# Antibody Fv edits against a translation elongation factor-like protein

The target is a translation elongation factor-like protein from unclassified Chloroflexota, or possibly one domain of it.

Target sequence: MEGYQYVGVVTHYFDRIGVAVILLNDVLYVDDWVLFYGPRTEFEQQVISMQMNHQGVDRGEPGDEIAIKVDEPVREGDEVYLLLDQQQ

Starting Fv, numbered sequentially along each chain: VH: QVHLVQSGSELKKPGASVKVSCKASGYSFTFYAIKWVRQAPGQGLEWMGWINMDTGKPAYAQGFTGRFVFSLDTSVDTAFLEISSLKTEDTGIYYCATEEFIVSTEDNKLDIITDVWGRGTLVTVSS VL: QSVLTQPPSASGTPGQSVNISCSGSSSNIGDDRVYWYQQLPGTAPKLLIYRNDERPSGVPDRFSGSKSDTSASLAISGLRSEDEADYYCATYDDNGSDGLFGGGTKLTVL

All structures and outcomes here are computer predictions, untested by experiment.

## The CDR-H2 and CDR-H3 contacts

The first mutant changes heavy-chain Asn52 to Arg. In the starting design, which is the initial baseline, the asparagine hydrogen-bonds to the backbone of target Arg16. The edit is predicted to be harmless, but no improvement, and is not kept. The arginine bonds to the backbone of target Asp15 and lies against Arg16, but also nears the positive target Lys69, so gains and costs may cancel.

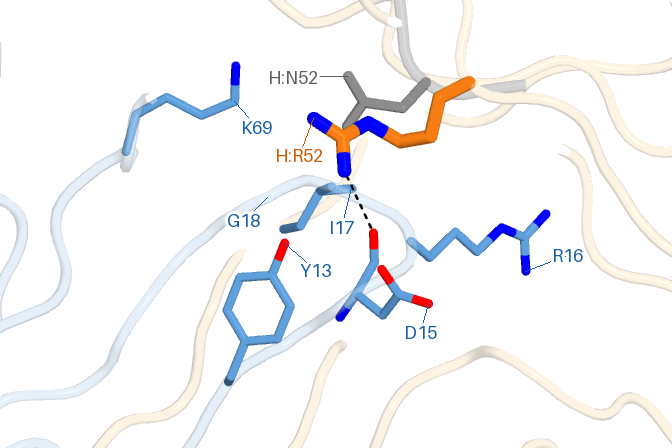
Heavy-chain Asn52 to Arg near target Asp15, Arg16 and Lys69, with the old side chain gray, the new one orange and target residues blue. Only one of the repeated predictions is pictured each time, with dashes for its possible hydrogen bonds; the discussion ignores those that don't recur across predictions.

The next edit is heavy-chain Ser104 to Asn, at a CDR-H3 position that only grazes target His54. Predicted affinity is about unchanged, and the baseline stays. Asparagine makes equally marginal contact, which probably explains the indifference.

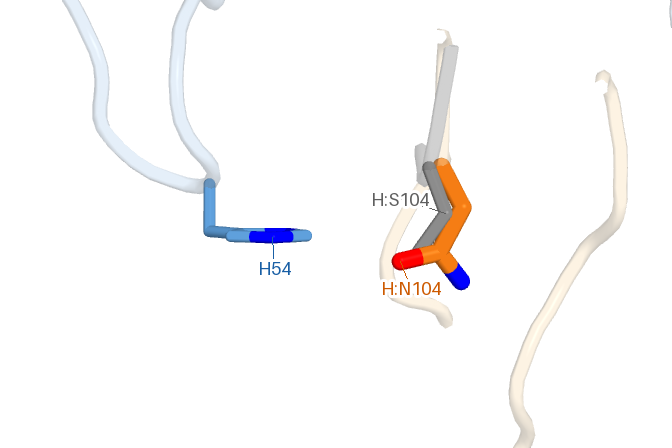
Heavy-chain Ser104 to Asn beside target His54.

## CDR-H1 and the target's strands and loops

Heavy-chain Phe31 to Tyr is combined with light-chain Gly96 to Arg. The CDR-H1 phenylalanine rests on target Ile17, Val19, Gln51 and Lys69, while the glycine's backbone bonds to target Arg16. This mutant is about level with the baseline by the score and is set aside. Neither new residue holds a steady contact, although light-chain Asp94 now meets target Phe14. The contacts do not explain why the losses cost so little.

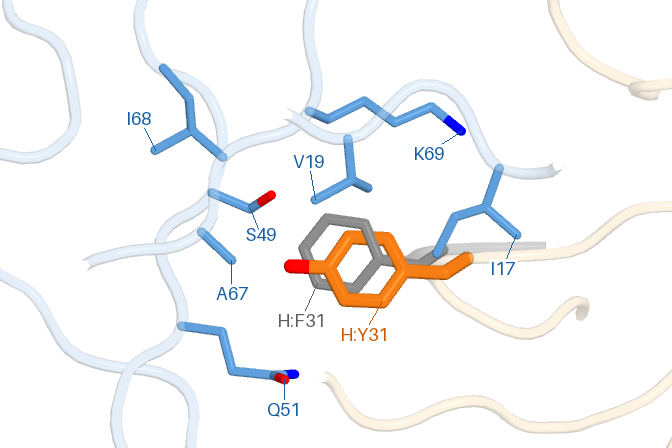
Heavy-chain Phe31 to Tyr near target Ile17, Val19, Gln51 and Lys69.

Another mutant pairs heavy-chain Phe31 to Asp, at the same ring, with heavy-chain Asn108 to Gly, where the asparagine touches target His12. It is a poorer predicted binder and is dropped. No reliable complex is modelled. A small, charged aspartate may suit the partly nonpolar patch badly, and glycine may loosen CDR-H3, but the effects cannot be separated.

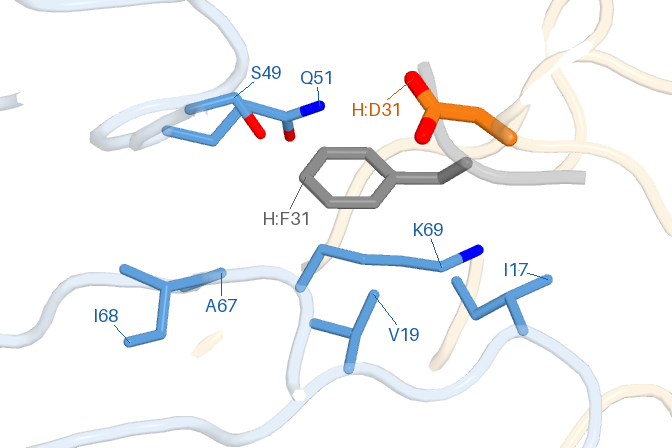
Heavy-chain Phe31 to Asp near target Ile17, Val19, Gln51 and Lys69.

Heavy-chain Ser104 to Ala comes with heavy-chain Leu110 to Phe. The serine brushes target His54, and the leucine nestles against target Phe14 and Ile17. The pair is expected to reduce affinity sharply and is discarded. The binding arrangement is again uncertain. Crowding by the larger ring is plausible, though the alanine may contribute.

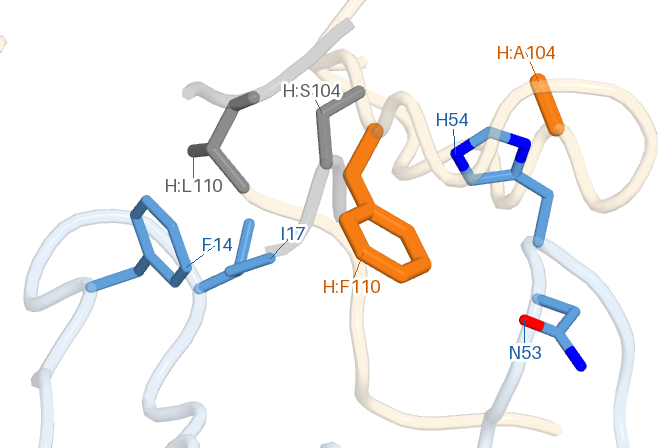
Heavy-chain Leu110 to Phe and Ser104 to Ala, laid onto the earlier design's pose, with target Phe14, Ile17, Asn53 and His54.

Heavy-chain Thr30 to Ile is tested with heavy-chain Asn52 to Asp. The threonine scarcely reaches target Ser49 and Lys69, and the asparagine bonds to the backbone of target Arg16. This mutant is predicted to bind far more tightly and becomes the baseline. Ile30 settles against target Ser49 and Gln51, and Asp52 forms a salt bridge with Lys69, while some heavy-chain contacts with target Asp15 and Arg16 lapse. Added packing and charge pairing could both help, and neither edit is tested alone.

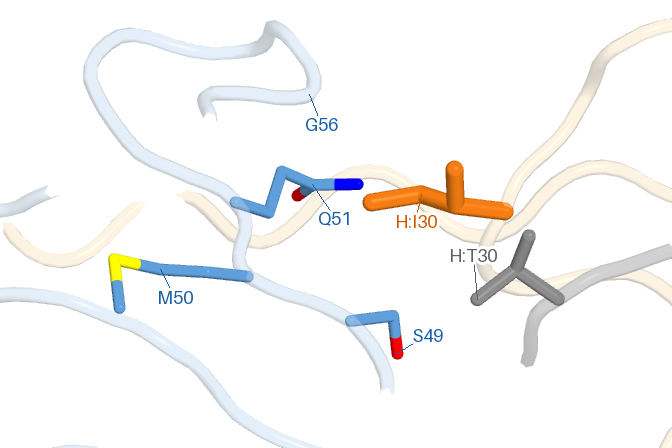
Heavy-chain Thr30 to Ile near target Ser49, Met50 and Gln51.

## Around target Lys69 and the base of CDR-H3

On this baseline, heavy-chain Asp52 to Glu accompanies heavy-chain Leu110 to Ile. The aspartate pairs with target Lys69, and the leucine contacts target Phe14 and Ile17. The mutant is inferior by the score and is not kept. Both new residues retain those partners, but heavy-chain Asp54 no longer lies against Lys69. The longer acid or isoleucine's different branching may disturb the fit.

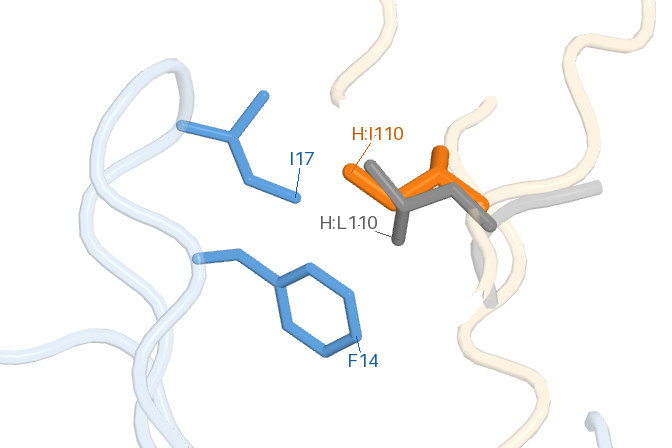
Heavy-chain Leu110 to Ile beside target Phe14 and Ile17.

Heavy-chain Thr114 to Ser removes a methyl group from a CDR-H3 residue with no steady target contact. The edit is predicted to be very harmful and is rejected. Serine also stays clear of the target, while heavy-chain Ile30 loses target Ser49 and heavy-chain Ile102 gains target Gln51. Any effect is presumably indirect, and these shifts do not account for its size.

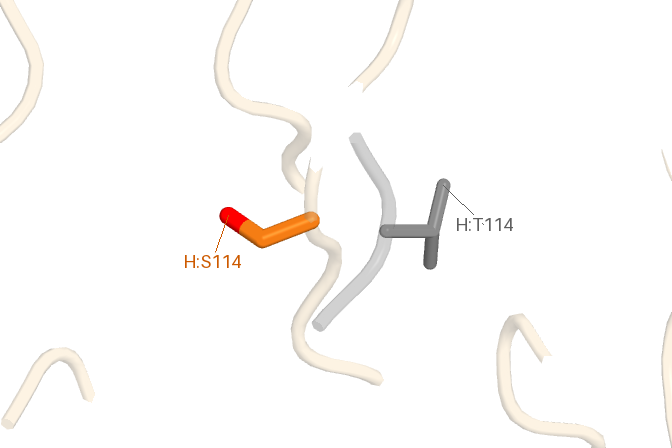
Heavy-chain Thr114 to Ser, with no target residue close enough to draw.

Heavy-chain Phe31 to Tyr is now tested alone. In this baseline the ring lies on target Val19, Gln51, Ala67, Ile68 and Lys69. The mutant is predicted to bind more weakly, so phenylalanine stays. Tyrosine hydrogen-bonds to the Ala67 backbone but no longer packs against Ala67 or Ile68. Heavy-chain Asp54 also loses its packing on Lys69, and heavy-chain Phe101 its backbone bond to Gln51. Accommodating the hydroxyl seems to cost more than it returns here, although the earlier tyrosine mutant, in a different background, shows no net penalty.

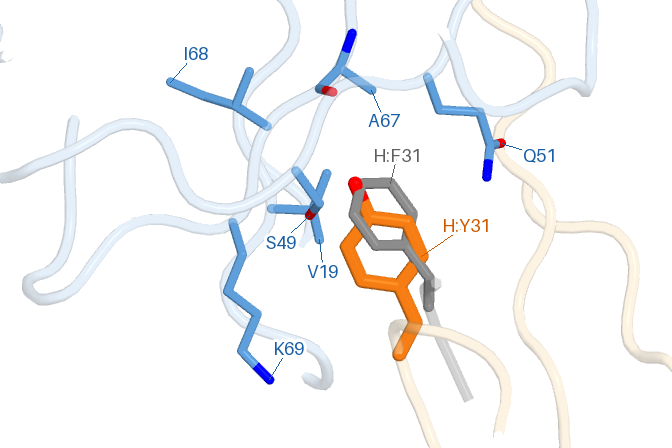
Heavy-chain Phe31 to Tyr near target Val19, Gln51, Ala67, Ile68 and Lys69.

## CDR-H3 and its neighboring loops

Heavy-chain Val103 to Met is paired with light-chain Ser97 to Asp. The valine sits against target Phe14 and Ala67 and makes a backbone bond to target Gln51. The serine touches target Arg16 and makes a backbone bond to it. The result is a much poorer predicted binder, and neither edit is kept. Methionine retains the packing but loses the bond, and heavy-chain Thr105 leaves target Val21. The aspartate finds no steady partner, despite the opposite charge of Arg16. Disruption at either site could be responsible.

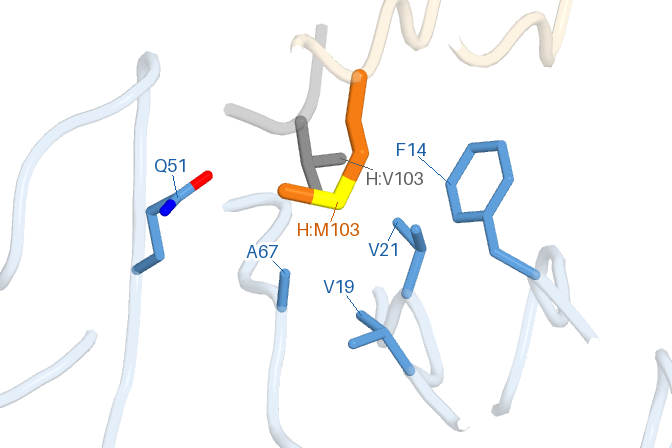
Heavy-chain Val103 to Met near target Phe14, Val19, Val21, Gln51 and Ala67.

The edit of heavy-chain Ile102 to Asp replaces a nonpolar side chain resting on target His54. It is expected to reduce affinity greatly, and the baseline stands. Aspartate still touches His54 and adds a hydrogen bond, but neighboring heavy-chain Phe101 loses its backbone bond to target Gln51. The new bond probably cannot repay that loss and the cost of removing water from a charged group.

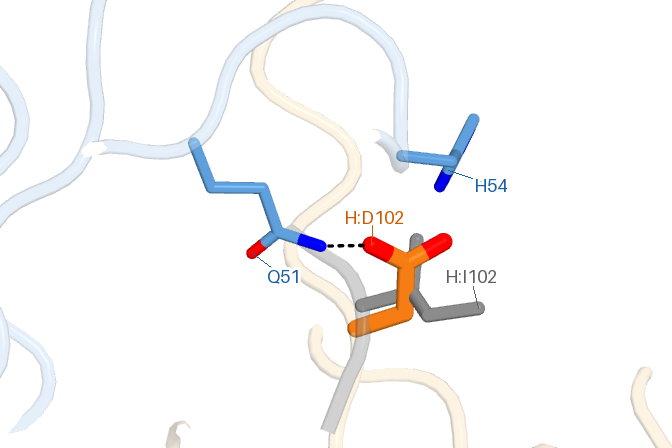
Heavy-chain Ile102 to Asp beside target Gln51 and His54.

Heavy-chain Val103 to Trp and light-chain Ser97 to Gln revisit the valine at target Phe14, Ala67 and Gln51 and the serine at target Arg16. This mutant is far inferior by the score and is discarded. It yields no trustworthy complex. Both mutants at these positions enlarge both side chains, suggesting limited room at one site or both.

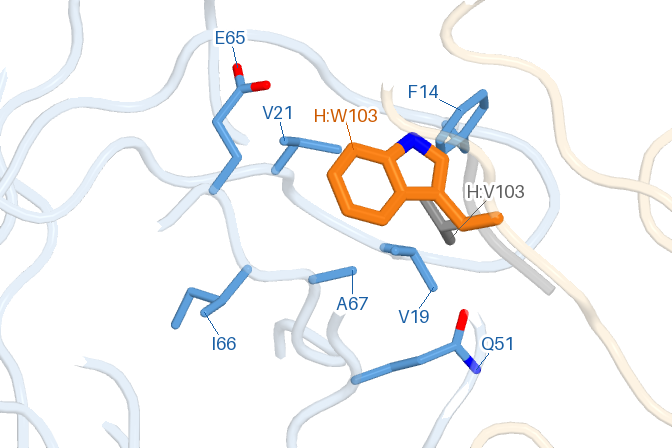
Heavy-chain Val103 to Trp near target Phe14, Val21, Gln51 and Ala67.

Heavy-chain Asp52 to Ser is combined with heavy-chain Leu110 to Ile, altering the salt bridge to target Lys69 and the contact with target Phe14 and Ile17. The mutant is predicted to bind far more weakly and is dropped. Isoleucine keeps its partners, but serine has none. Heavy-chain Ile30 loses target Gln51, heavy-chain Phe31 loses target Ala67 and Ile68, and heavy-chain Lys35 approaches the like-charged target Arg16. The earlier Glu52 mutant shares Ile110 and suffers less, which suggests that an acid at position 52 helps hold this region in place.

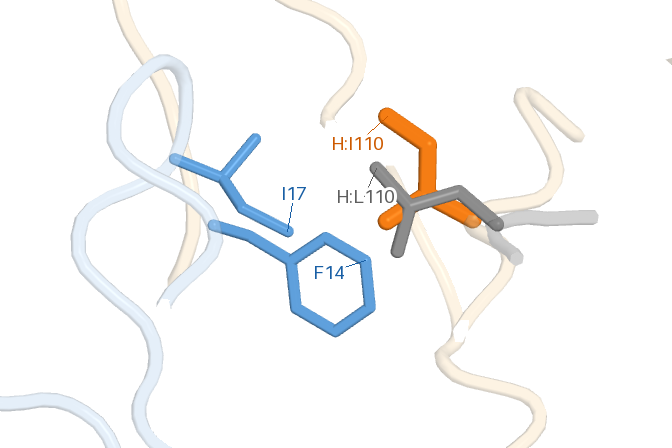
Heavy-chain Leu110 to Ile next to target Phe14 and Ile17.

## In and behind the heavy-chain binding surface

Heavy-chain Ala33 to Gly trims a CDR-H1 residue that has no steady target contact in the current baseline. The edit is predicted to be helpful and is carried forward. Glycine makes no contact either, so the contacts offer no explanation. Extra room or backbone freedom may let nearby residues settle.

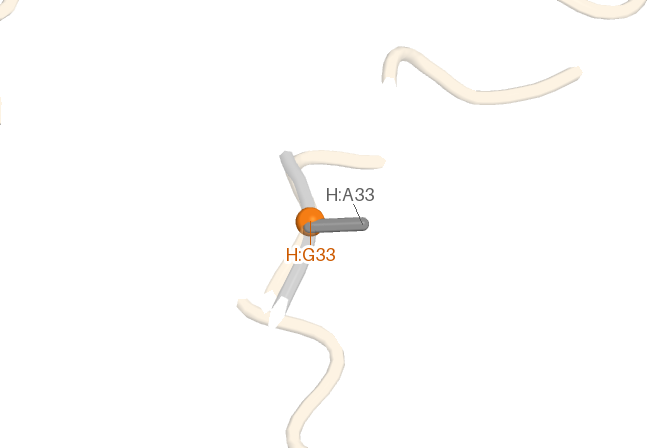
Heavy-chain Ala33 to Gly, with no target residue close enough to draw.

Heavy-chain Thr114 to Ser is repeated with Gly33 present, and the threonine is still away from the target. This time the edit is predicted to be harmless, though without benefit, and is not adopted. Serine remains out of contact, and heavy-chain Ile30 gains target Met50. The contrast with the earlier result suggests dependence on position 33, or variability in the prediction.

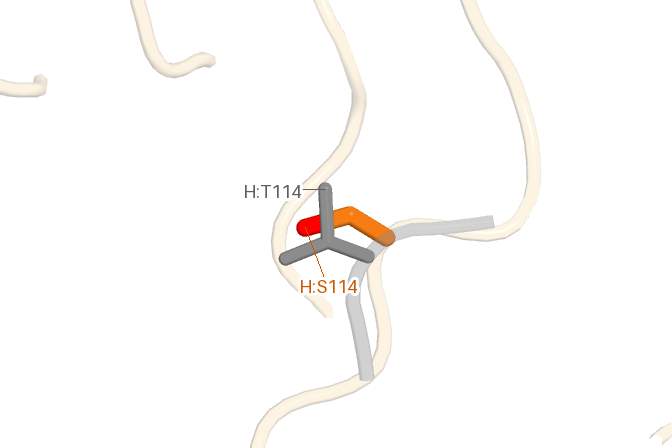
Heavy-chain Thr114 to Ser, with no target residue within drawing range.

Heavy-chain Phe31 to Trp enlarges the ring lying on target Val19, Gln51, Ala67, Ile68 and Lys69. It is expected to enhance affinity and enters the baseline. Tryptophan keeps all those partners and also reaches target Ser49, with packing and a hydrogen bond. Heavy-chain Ile30 gains contact with target Ile48 and Lys69, including a backbone bond to the latter, while heavy-chain Trp50 loses target Ile17. Unlike tyrosine, the indole adds a polar bond without giving up the ring's packing, which likely explains the gain.

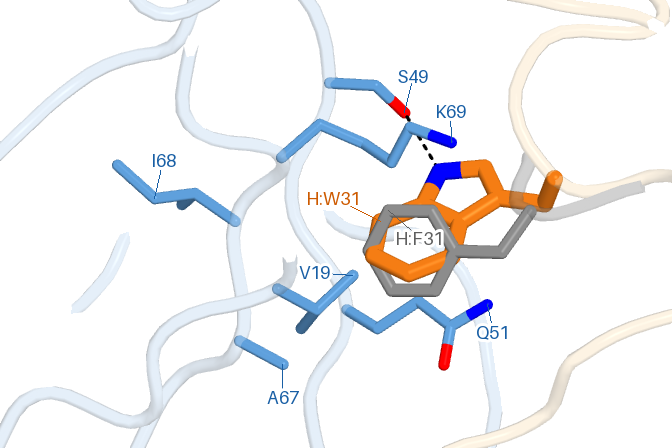
Heavy-chain Phe31 to Trp near target Val19, Ser49, Gln51, Ala67, Ile68 and Lys69.

Heavy-chain Ile112 to Trp replaces a CDR-H3 side chain that leans on target Arg16. The mutant is a much poorer predicted binder and is rejected. The tryptophan only skims target Ile17. Heavy-chain Trp50 shifts from Arg16 to Ile17, and heavy-chain Ile30 loses its packing on target Ile48 and Lys69. The bulky ring appears to unsettle the interface more than a new bond from light-chain Arg51 to target His54 can offset.

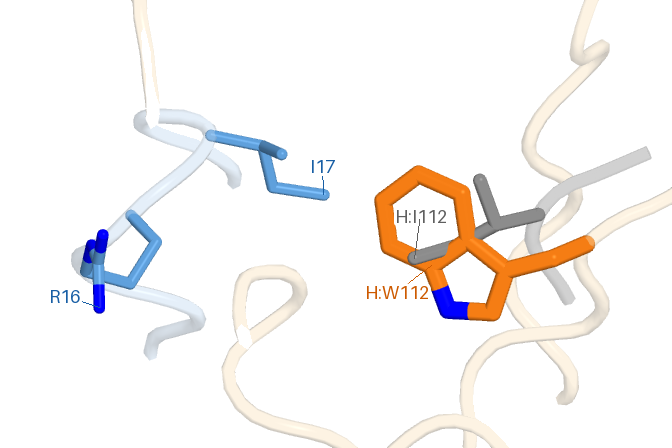
Heavy-chain Ile112 to Trp near target Arg16 and Ile17.

## The complex as a whole

The best design carries heavy-chain Thr30 to Ile, Phe31 to Trp, Ala33 to Gly and Asn52 to Asp, with the light chain unchanged. It is predicted to bind far more tightly than the starting design, and its interface is modelled with confidence.

Final sequences: VH: QVHLVQSGSELKKPGASVKVSCKASGYSFIWYGIKWVRQAPGQGLEWMGWIDMDTGKPAYAQGFTGRFVFSLDTSVDTAFLEISSLKTEDTGIYYCATEEFIVSTEDNKLDIITDVWGRGTLVTVSS VL: QSVLTQPPSASGTPGQSVNISCSGSSSNIGDDRVYWYQQLPGTAPKLLIYRNDERPSGVPDRFSGSKSDTSASLAISGLRSEDEADYYCATYDDNGSDGLFGGGTKLTVL

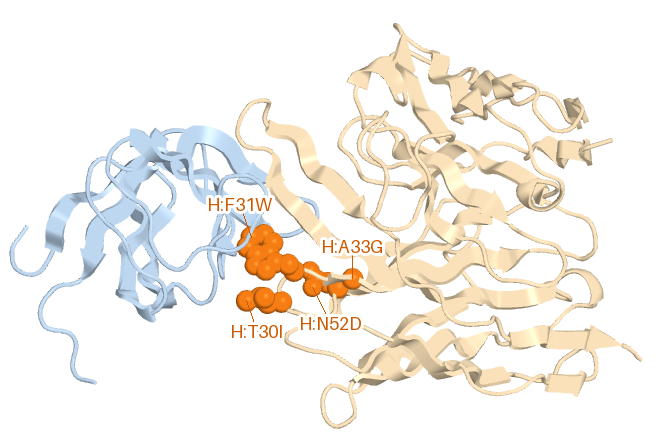
The whole final complex, with the target pale blue, the binder pale orange and side chains that differ from the start as orange spheres.

## What the target wants from a binder

The predictions favor a large aromatic at heavy-chain position 31, ideally tryptophan, covering target Val19, Gln51 and Ala67 to Lys69 while bonding to Ser49. They place isoleucine beside it at position 30 and glycine at 33. Target Lys69 is best met by acids, heavy-chain Asp52 and Asp54. Target Arg16 pairs with heavy-chain Glu99, is flanked by heavy-chain Trp50 and Ile112, and bonds to the backbone of light-chain Gly96.

In CDR-H3, the predictions favor keeping the aliphatic residues: Ile102 on target His54, Val103 on Phe14 and Ala67, and Leu110 on Phe14 and Ile17. The backbone bonds from heavy-chain Phe101 and Val103 to target Gln51 also appear worth preserving.

The predictions disfavor aspartate at heavy-chain position 102, tryptophan at 112 and, when it is the sole edit, tyrosine at 31. Larger residues at heavy-chain 103 and 110 or light-chain 97 are also suspect, though they are tested only in pairs. A new hydrogen bond seems useful here only when the surrounding packing and backbone bonds survive.